The chemical problem on this target was a surface that mixes oily side chains with charged ones. A binder gains by burying the former, but must repay the latter for any water it strips away. The target was a lipoyl-binding domain-containing protein from an Anaerolineae bacterium, and the binder was a nanobody.

Target sequence: MAELKSVRLVNLHPRMDDSVLIDWLKQEGDLVRCGESLYIVETRKGVFEVPSEFDGRIARLLVGRGASVVPGQELALIELVA

Starting nanobody: QVQLVESGGGLVQAGGSLRLSCAVSGRTSGVKAVGWFRQAPGKEREFVAGIALEDGIKYVADSAKGRFTISRDNAKNSVYLQMDSLKPEDTALYYCAATDTSELETLDDPTYYLYWGQGTQVTVSS

The two are predicted to dock like this:
Amino acid sequence: MAELKSVRLVNLHPRMDDSVLIDWLKQEGDLVRCGESLYIVETRKGVFEVPSEFDGRIARLLVGRGASVVPGQELALIELVA
Amino acid sequence: QVQLVESGGGLVQAGGSLRLSCAVSGRTSGVKAVGWFRQAPGKEREFVAGIALEDGIKYVADSAKGRFTISRDNAKNSVYLQMDSLKPEDTALYYCAATDTSELETLDDPTYYLYWGQGTQVTVSS
Repeated sequence: MAELKSVRLVNLHPRMDDSVLIDWLKQEGDLVRCGESLYIVETRKGVFEVPSEFDGRIARLLVGRGASVVPGQELALIELVA
Repeated sequence: QVQLVESGGGLVQAGGSLRLSCAVSGRTSGVKAVGWFRQAPGKEREFVAGIALEDGIKYVADSAKGRFTISRDNAKNSVYLQMDSLKPEDTALYYCAATDTSELETLDDPTYYLYWGQGTQVTVSS
């Protein structure tokens, strides 16, 4: 049985409450490897490109380009590949 | 104990591209992040981009957003700065630097970087 994992916005630095998801570097259905860049977020300190923590398939993207986001917010679901 | 050597600078026309390389050698096990900084004559040293080596998170300054990309090659112990759509205001001496802190909020602060390269000159003509 495939296991789903939540991709949550990492806590990059204090006071990220005005952060914006700039873009996704993968689409639903794409394979992603751990360490491969997955999303771009803009915070008050700058632009961060964040890699996947998991090897898997993008099951669902929960937030769209330009959405306001906060640390810990669920951004996507990845189906782990065994 | 950690040595950094930049290469790839030169003269380029506005709108052009350059790829800078930073070769990291020595006792690298304590290196947690590598950053690129630049300094134009008469200006303060400015953060350009950085990469946290453990988790691969990249941080790009607003001035470089959309134009510069930082990357690394684990096999070669090298970090790269791809610079596209270059402008005359990008003219500067570019340094790579290494830090032993894993705190992302400090990646843009040169005072946290312990080891510095000699720099490579980038000149962008109009």

Every verdict on binding, like every structure, came from computation rather than measurement. Residues are numbered sequentially along each chain, not by an antibody scheme. Each step altered the best design so far, called the incumbent.

### Step 1: Lys32→Tyr and Asp100→Gly

With Lys32→Tyr in CDR1 and Asp100→Gly in CDR3, the nanobody's predicted grip on the target loosened. Neither the starting design nor this variant could be placed reliably on the target, so no contact explained the loss.

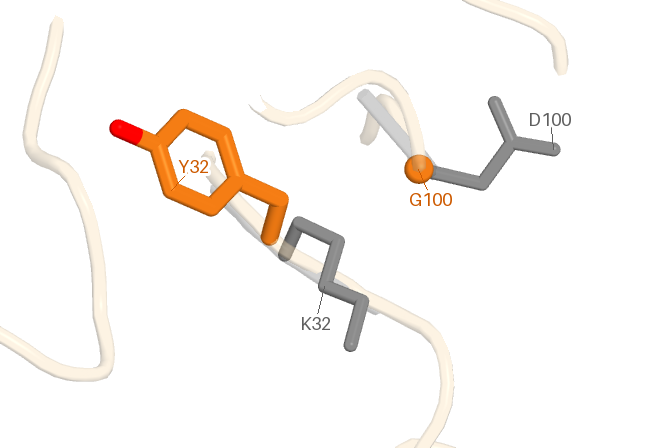
Lys32→Tyr and Asp100→Gly, with old side chains gray and new ones orange; target residues, blue in other close-ups, are too distant to draw. These views use one predicted model apiece and draw its polar contacts as dashes; the text goes by what most predictions agree on, which may be fewer bonds.

### Step 2: Asp108→Glu

The complex bearing Asp108→Glu in CDR3 was likely looser than the incumbent's, by prediction. The change kept the charge and added a methylene, but the binding geometry was uncertain before and after.

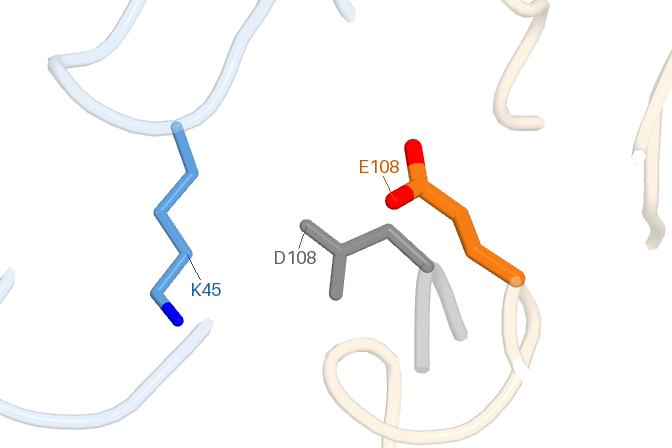
Asp108→Glu, with target Lys45.

### Step 3: Ile57→Lys

The Ile57→Lys variant's affinity was estimated to be lower than the incumbent's. A branched hydrocarbon in CDR2 became a flexible cation, with no trustworthy structure to show what either touched.

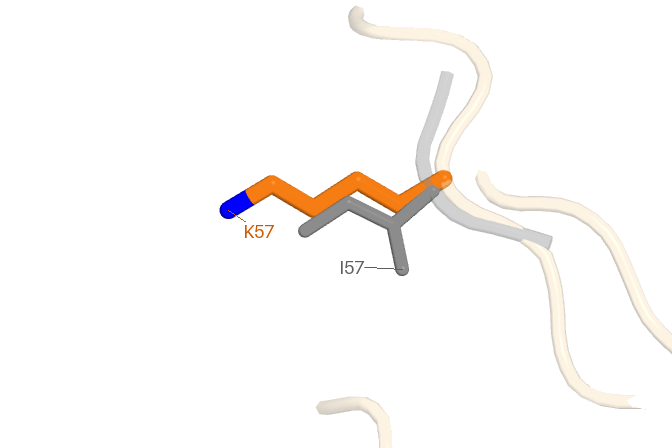
Ile57→Lys, with the old binder laid onto the new pose and no target residue near enough to draw.

### Step 4: Leu104→Asp

After Leu104→Asp in CDR3, computed affinity decreased relative to the incumbent. Aspartate is much costlier to bury than leucine, though without a settled binding mode that explanation was only a guess.

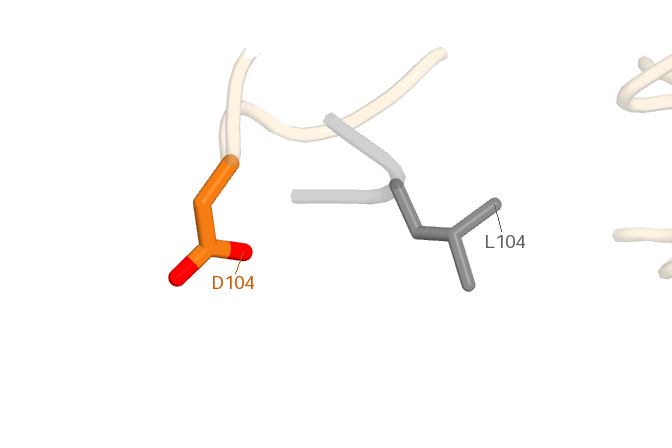
Leu104→Asp, with the old binder superposed on the new pose and no target residue in drawing range.

### Step 5: Glu105→Ile

The takeaway for Glu105→Ile in CDR3 was that predicted binding held steady. Trading an acid for a hydrophobe left the placement unresolved, and the starting design remained the incumbent.

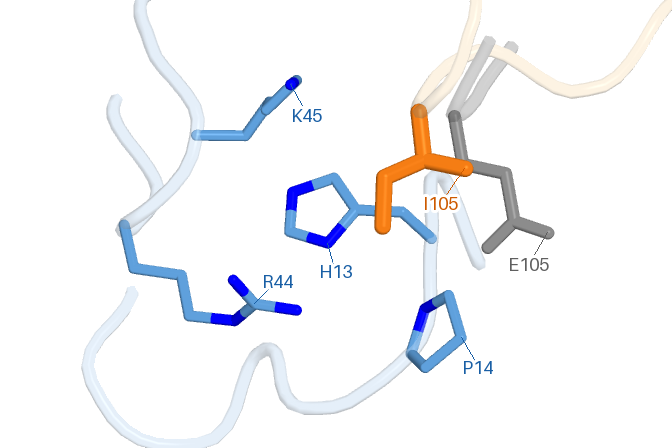
Glu105→Ile, with target His13, Pro14, Arg44 and Lys45.

### Step 6: Gly56→Lys

Following Gly56→Lys in CDR2, modelled binding was enhanced, and the change was carried forward. A credible complex appeared for the first time, with the new lysine resting against target Gly35. It formed no salt bridge, so the benefit may have come from packing by its long side chain, or from restraining a backbone that glycine had left flexible.

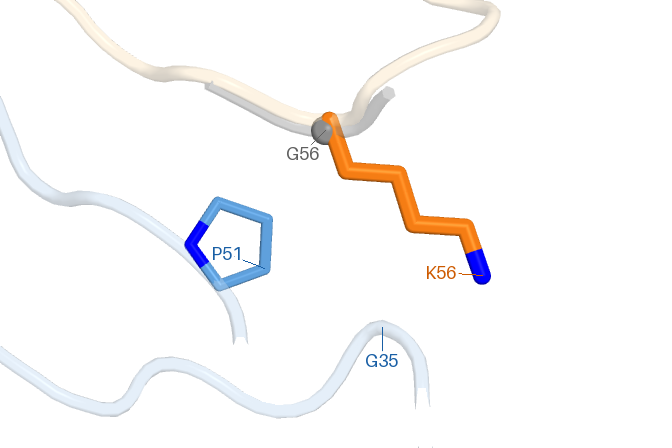
Gly56→Lys, with target Gly35 and Pro51.

### Step 7: Lys58→Arg

The predicted grip of the Lys58→Arg variant loosened sharply. In the incumbent, this CDR2 lysine lay against target Glu49, formed a salt bridge with it, and shared a backbone-to-backbone hydrogen bond with it. Arginine left no dependable complex. Positive charge was evidently not enough, perhaps because the broad guanidinium group fitted poorly where the two backbones met.

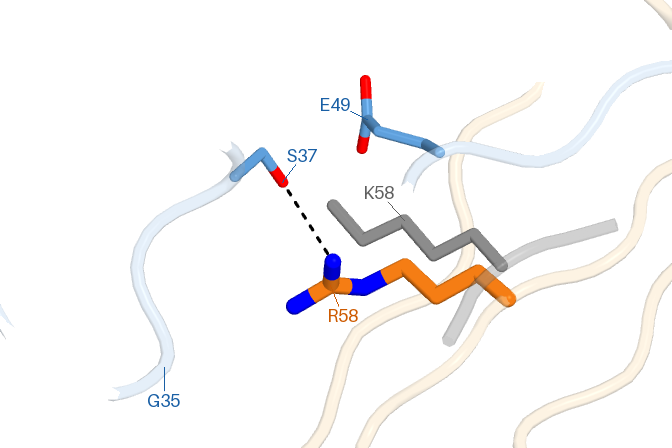
Lys58→Arg, with target Gly35, Ser37 and Glu49.

### Step 8: Ile57→Arg and Glu105→Tyr

The complex bearing Ile57→Arg and Glu105→Tyr was predicted to be far looser than the incumbent's. Ile57 had touched target Leu12, and Glu105 had leaned on target Pro14, but the variant had no reliable placement. Putting a charge beside leucine was a plausible cause, although the two changes could not be separated.

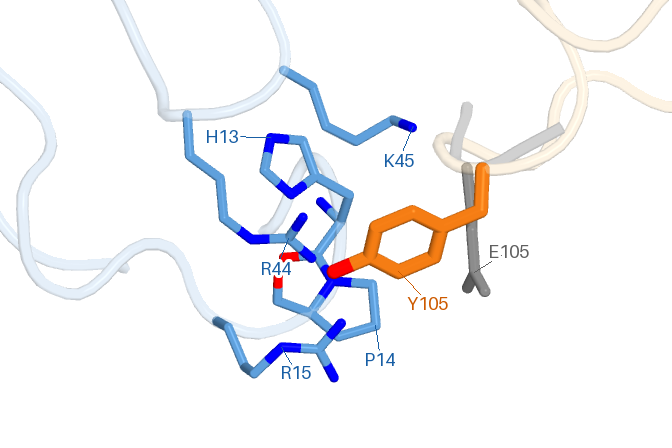
Glu105→Tyr, with the variant laid onto the earlier pose beside target His13, Pro14, Arg15, Arg44 and Lys45.

### Step 9: Tyr59→Trp

The affinity of the Tyr59→Trp variant was estimated to be higher, making it the incumbent. The CDR2 tyrosine had contacted target Lys45, Gly46 and Phe48, and hydrogen-bonded to the Lys45 backbone. Tryptophan kept all of this except the Gly46 contact. With no new partner to explain the gain, a more hydrophobic ring may simply have suited Phe48 and the aliphatic stem of Lys45.

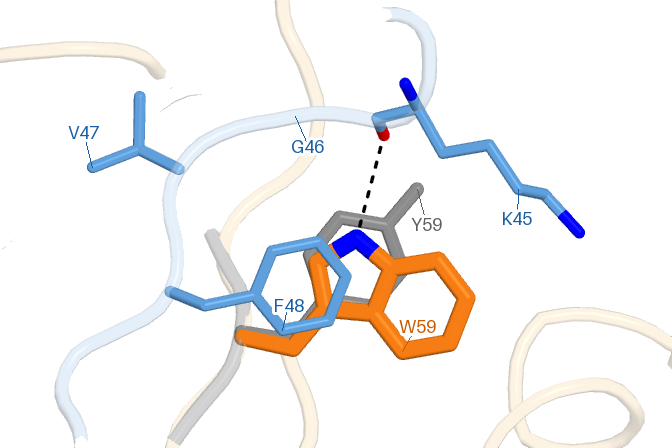
Tyr59→Trp, with target Lys45, Gly46, Val47 and Phe48.

### Step 10: Asp108→Glu

When Asp108→Glu was tried on this newer incumbent, computed affinity decreased steeply. Aspartate had formed a salt bridge with target Lys45, whereas glutamate left the whole binding mode in doubt. Since both are acids, the interaction probably depended on the shorter reach.

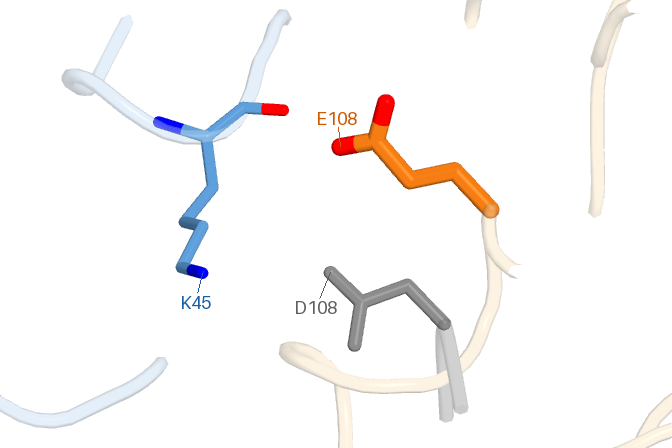
Asp108→Glu, with target Lys45.

### Step 11: Ile57→Leu

The takeaway for Ile57→Leu was that predicted binding deteriorated badly. Leucine kept the contact with target Leu12 and added Phe48 and Val50, while binder Glu105 gained a backbone hydrogen bond to target Lys45. These extra contacts did not explain the loss. Isoleucine's β-branching may have mattered, since it favors the extended backbone suited to pairing with a strand.

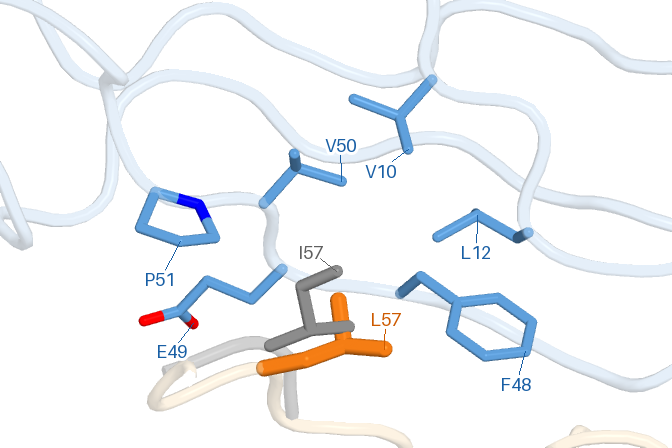
Ile57→Leu, with target Val10, Leu12, Phe48, Glu49, Val50 and Pro51.

### Step 12: Glu105→Leu

Following Glu105→Leu, modelled binding was reduced. Glutamate had rested on target Pro14, while leucine only grazed target His13 and Lys45. The change seemed to add oily surface without finding a snug place to bury it.

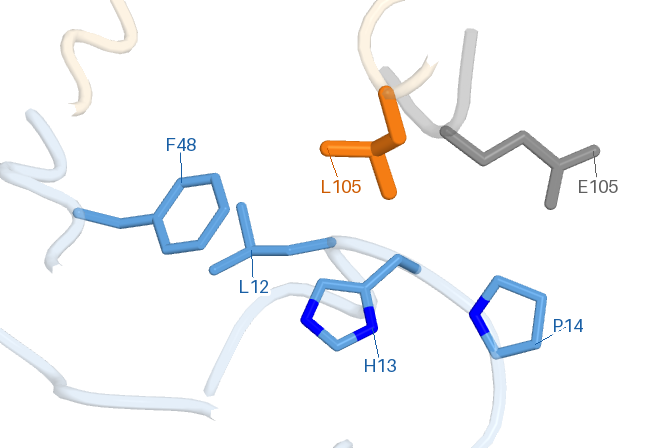
Glu105→Leu, with target Leu12, His13, Pro14 and Phe48.

### Step 13: Ile57→Gln

With Ile57→Gln, the predicted grip loosened greatly. Isoleucine's contact with target Leu12 gave way to a complex too uncertain to interpret. A polar amide was presumably a poor partner for leucine, and, like every other replacement tried here, glutamine lacked the β-branch.

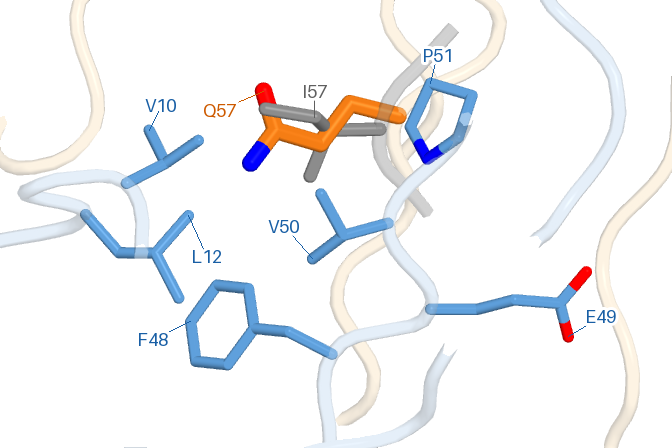
Ile57→Gln, with the variant laid onto the earlier pose beside target Val10, Leu12, Phe48, Glu49, Val50 and Pro51.

### Step 14: Lys58→Ile

The complex bearing Lys58→Ile was expected to be much looser than the incumbent's. Isoleucine could not replace the salt bridge to target Glu49, and no convincing arrangement emerged. Taken with the arginine result, this suggested that the position needed both lysine's charge and its slender shape.

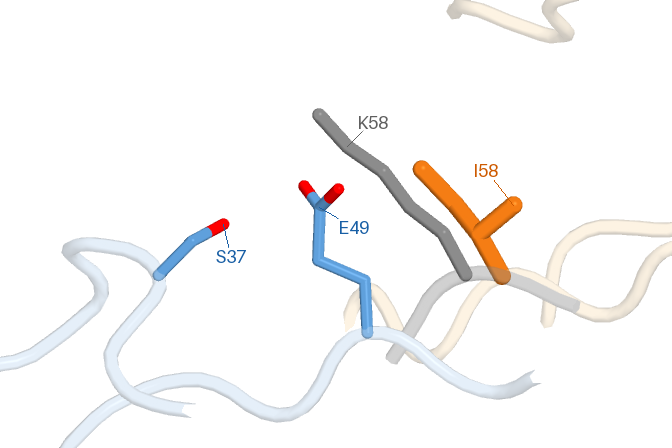
Lys58→Ile, with target Ser37 and Glu49.

### Step 15: Glu105→Ser

The Glu105→Ser variant's affinity was estimated to be close to that of the incumbent, which stayed in place. Serine exchanged the contact with target Pro14 for one with His13 and made a backbone hydrogen bond to target Lys45. The negative charge therefore looked dispensable.

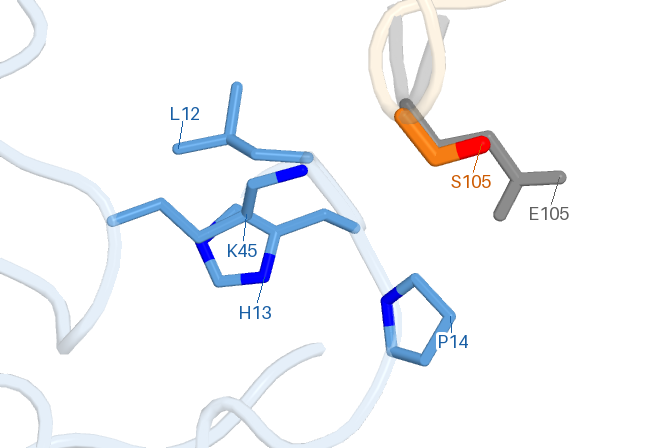
Glu105→Ser, with target Leu12, His13, Pro14 and Lys45.

### Step 16: Ile57→Leu and Glu105→Leu

With Ile57→Leu and Glu105→Leu together, computed affinity fell far below the incumbent's. Leu57 again reached target Leu12, Phe48 and Val50, and this time Leu105 preserved the contact with target Pro14. The contacts offered no clear reason, but each change had already lost on its own, and combining them rescued neither.

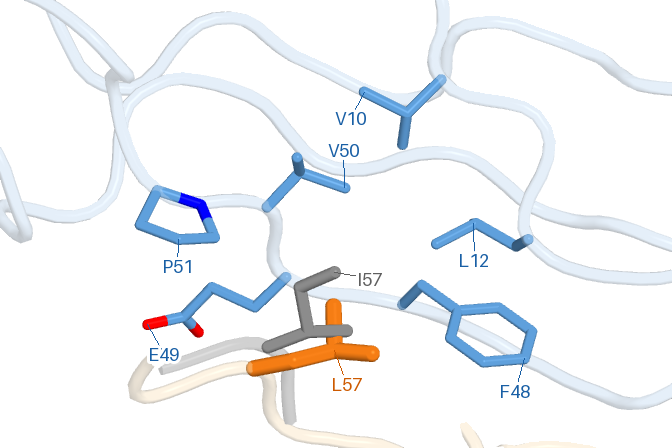
Ile57→Leu, with target Val10, Leu12, Phe48, Glu49, Val50 and Pro51.

### Step 17: Trp59→Ile and Leu104→Val

The takeaway for Trp59→Ile with Leu104→Val was that predicted binding improved greatly, and both were kept. Ile59 gave up the hydrogen bond to the backbone of target Lys45, but still touched Lys45 and Phe48 and regained Gly46. Val104 retained leucine's contact with target Leu12 and added Phe48. Elsewhere, binder Ile57 also reached Phe48, and binder Glu105 gained a backbone hydrogen bond to Lys45.

The smaller, β-branched side chains may have let CDR2 and CDR3 close around the target's phenylalanine. Neither change was tried alone, so the credit belonged to the pair.

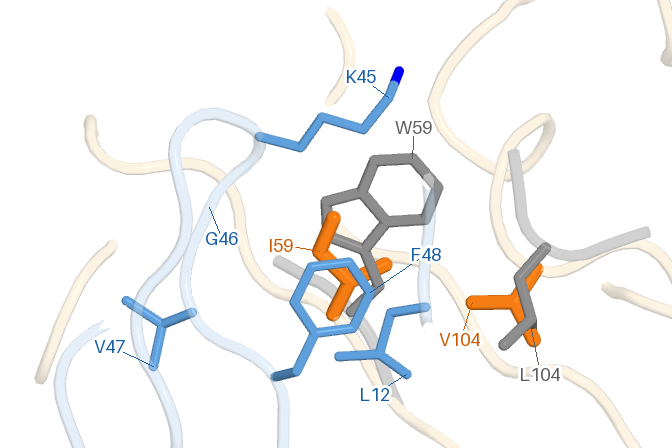
Trp59→Ile and Leu104→Val, with target Leu12, Lys45, Gly46, Val47 and Phe48.

### What the predictions favored

The best design carried Gly56→Lys, Tyr59→Ile (by way of tryptophan) and Leu104→Val. It had a confidently modelled interface and was predicted to bind far better than the starting nanobody.

Final sequence: QVQLVESGGGLVQAGGSLRLSCAVSGRTSGVKAVGWFRQAPGKEREFVAGIALEDKIKIVADSAKGRFTISRDNAKNSVYLQMDSLKPEDTALYYCAATDTSEVETLDDPTYYLYWGQGTQVTVSS

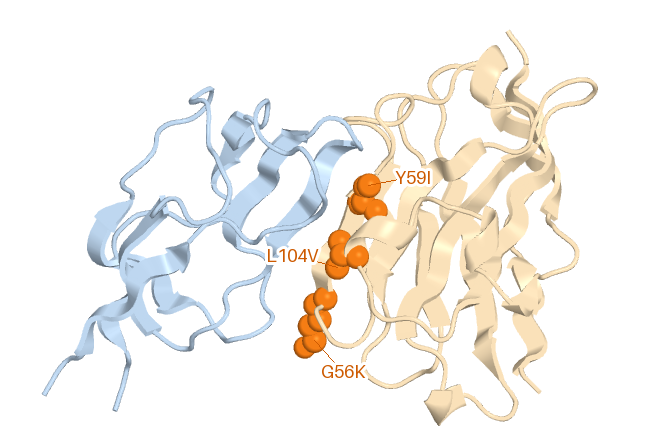
The whole final complex, with the target pale blue, the binder pale orange and side chains that differ from the start as orange spheres.

The predictions favored a binder that paired its backbone with a target strand, Lys58 bonding to target Glu49 and framework Val60 to target Val47. Beside that pairing, they favored compact, β-branched hydrophobes: Ile57 and Val104 against target Leu12 and Phe48, and Ile59 against target Lys45, Gly46 and Phe48. Lysine was preferred to glycine at binder position 56, where it lay against target Gly35 and Pro51.

Salt bridges completed the interface, joining Lys58 to target Glu49, Asp108 to target Lys45, and framework Lys65 to target Glu42. Binder Asp62 also sat near Glu42, a possible repulsion that was never tested. Binder position 105, beside target His13 and Pro14, accepted serine about as well as glutamate, though leucine did worse.

The changes to avoid, by these predictions, were polar or charged residues at binder position 57, probably an acid at 104, and loss of the lysine at 58. Even the conservative-looking Ile57→Leu, Lys58→Arg and Asp108→Glu carried large predicted penalties, so shape and reach appeared to matter as much as chemical class.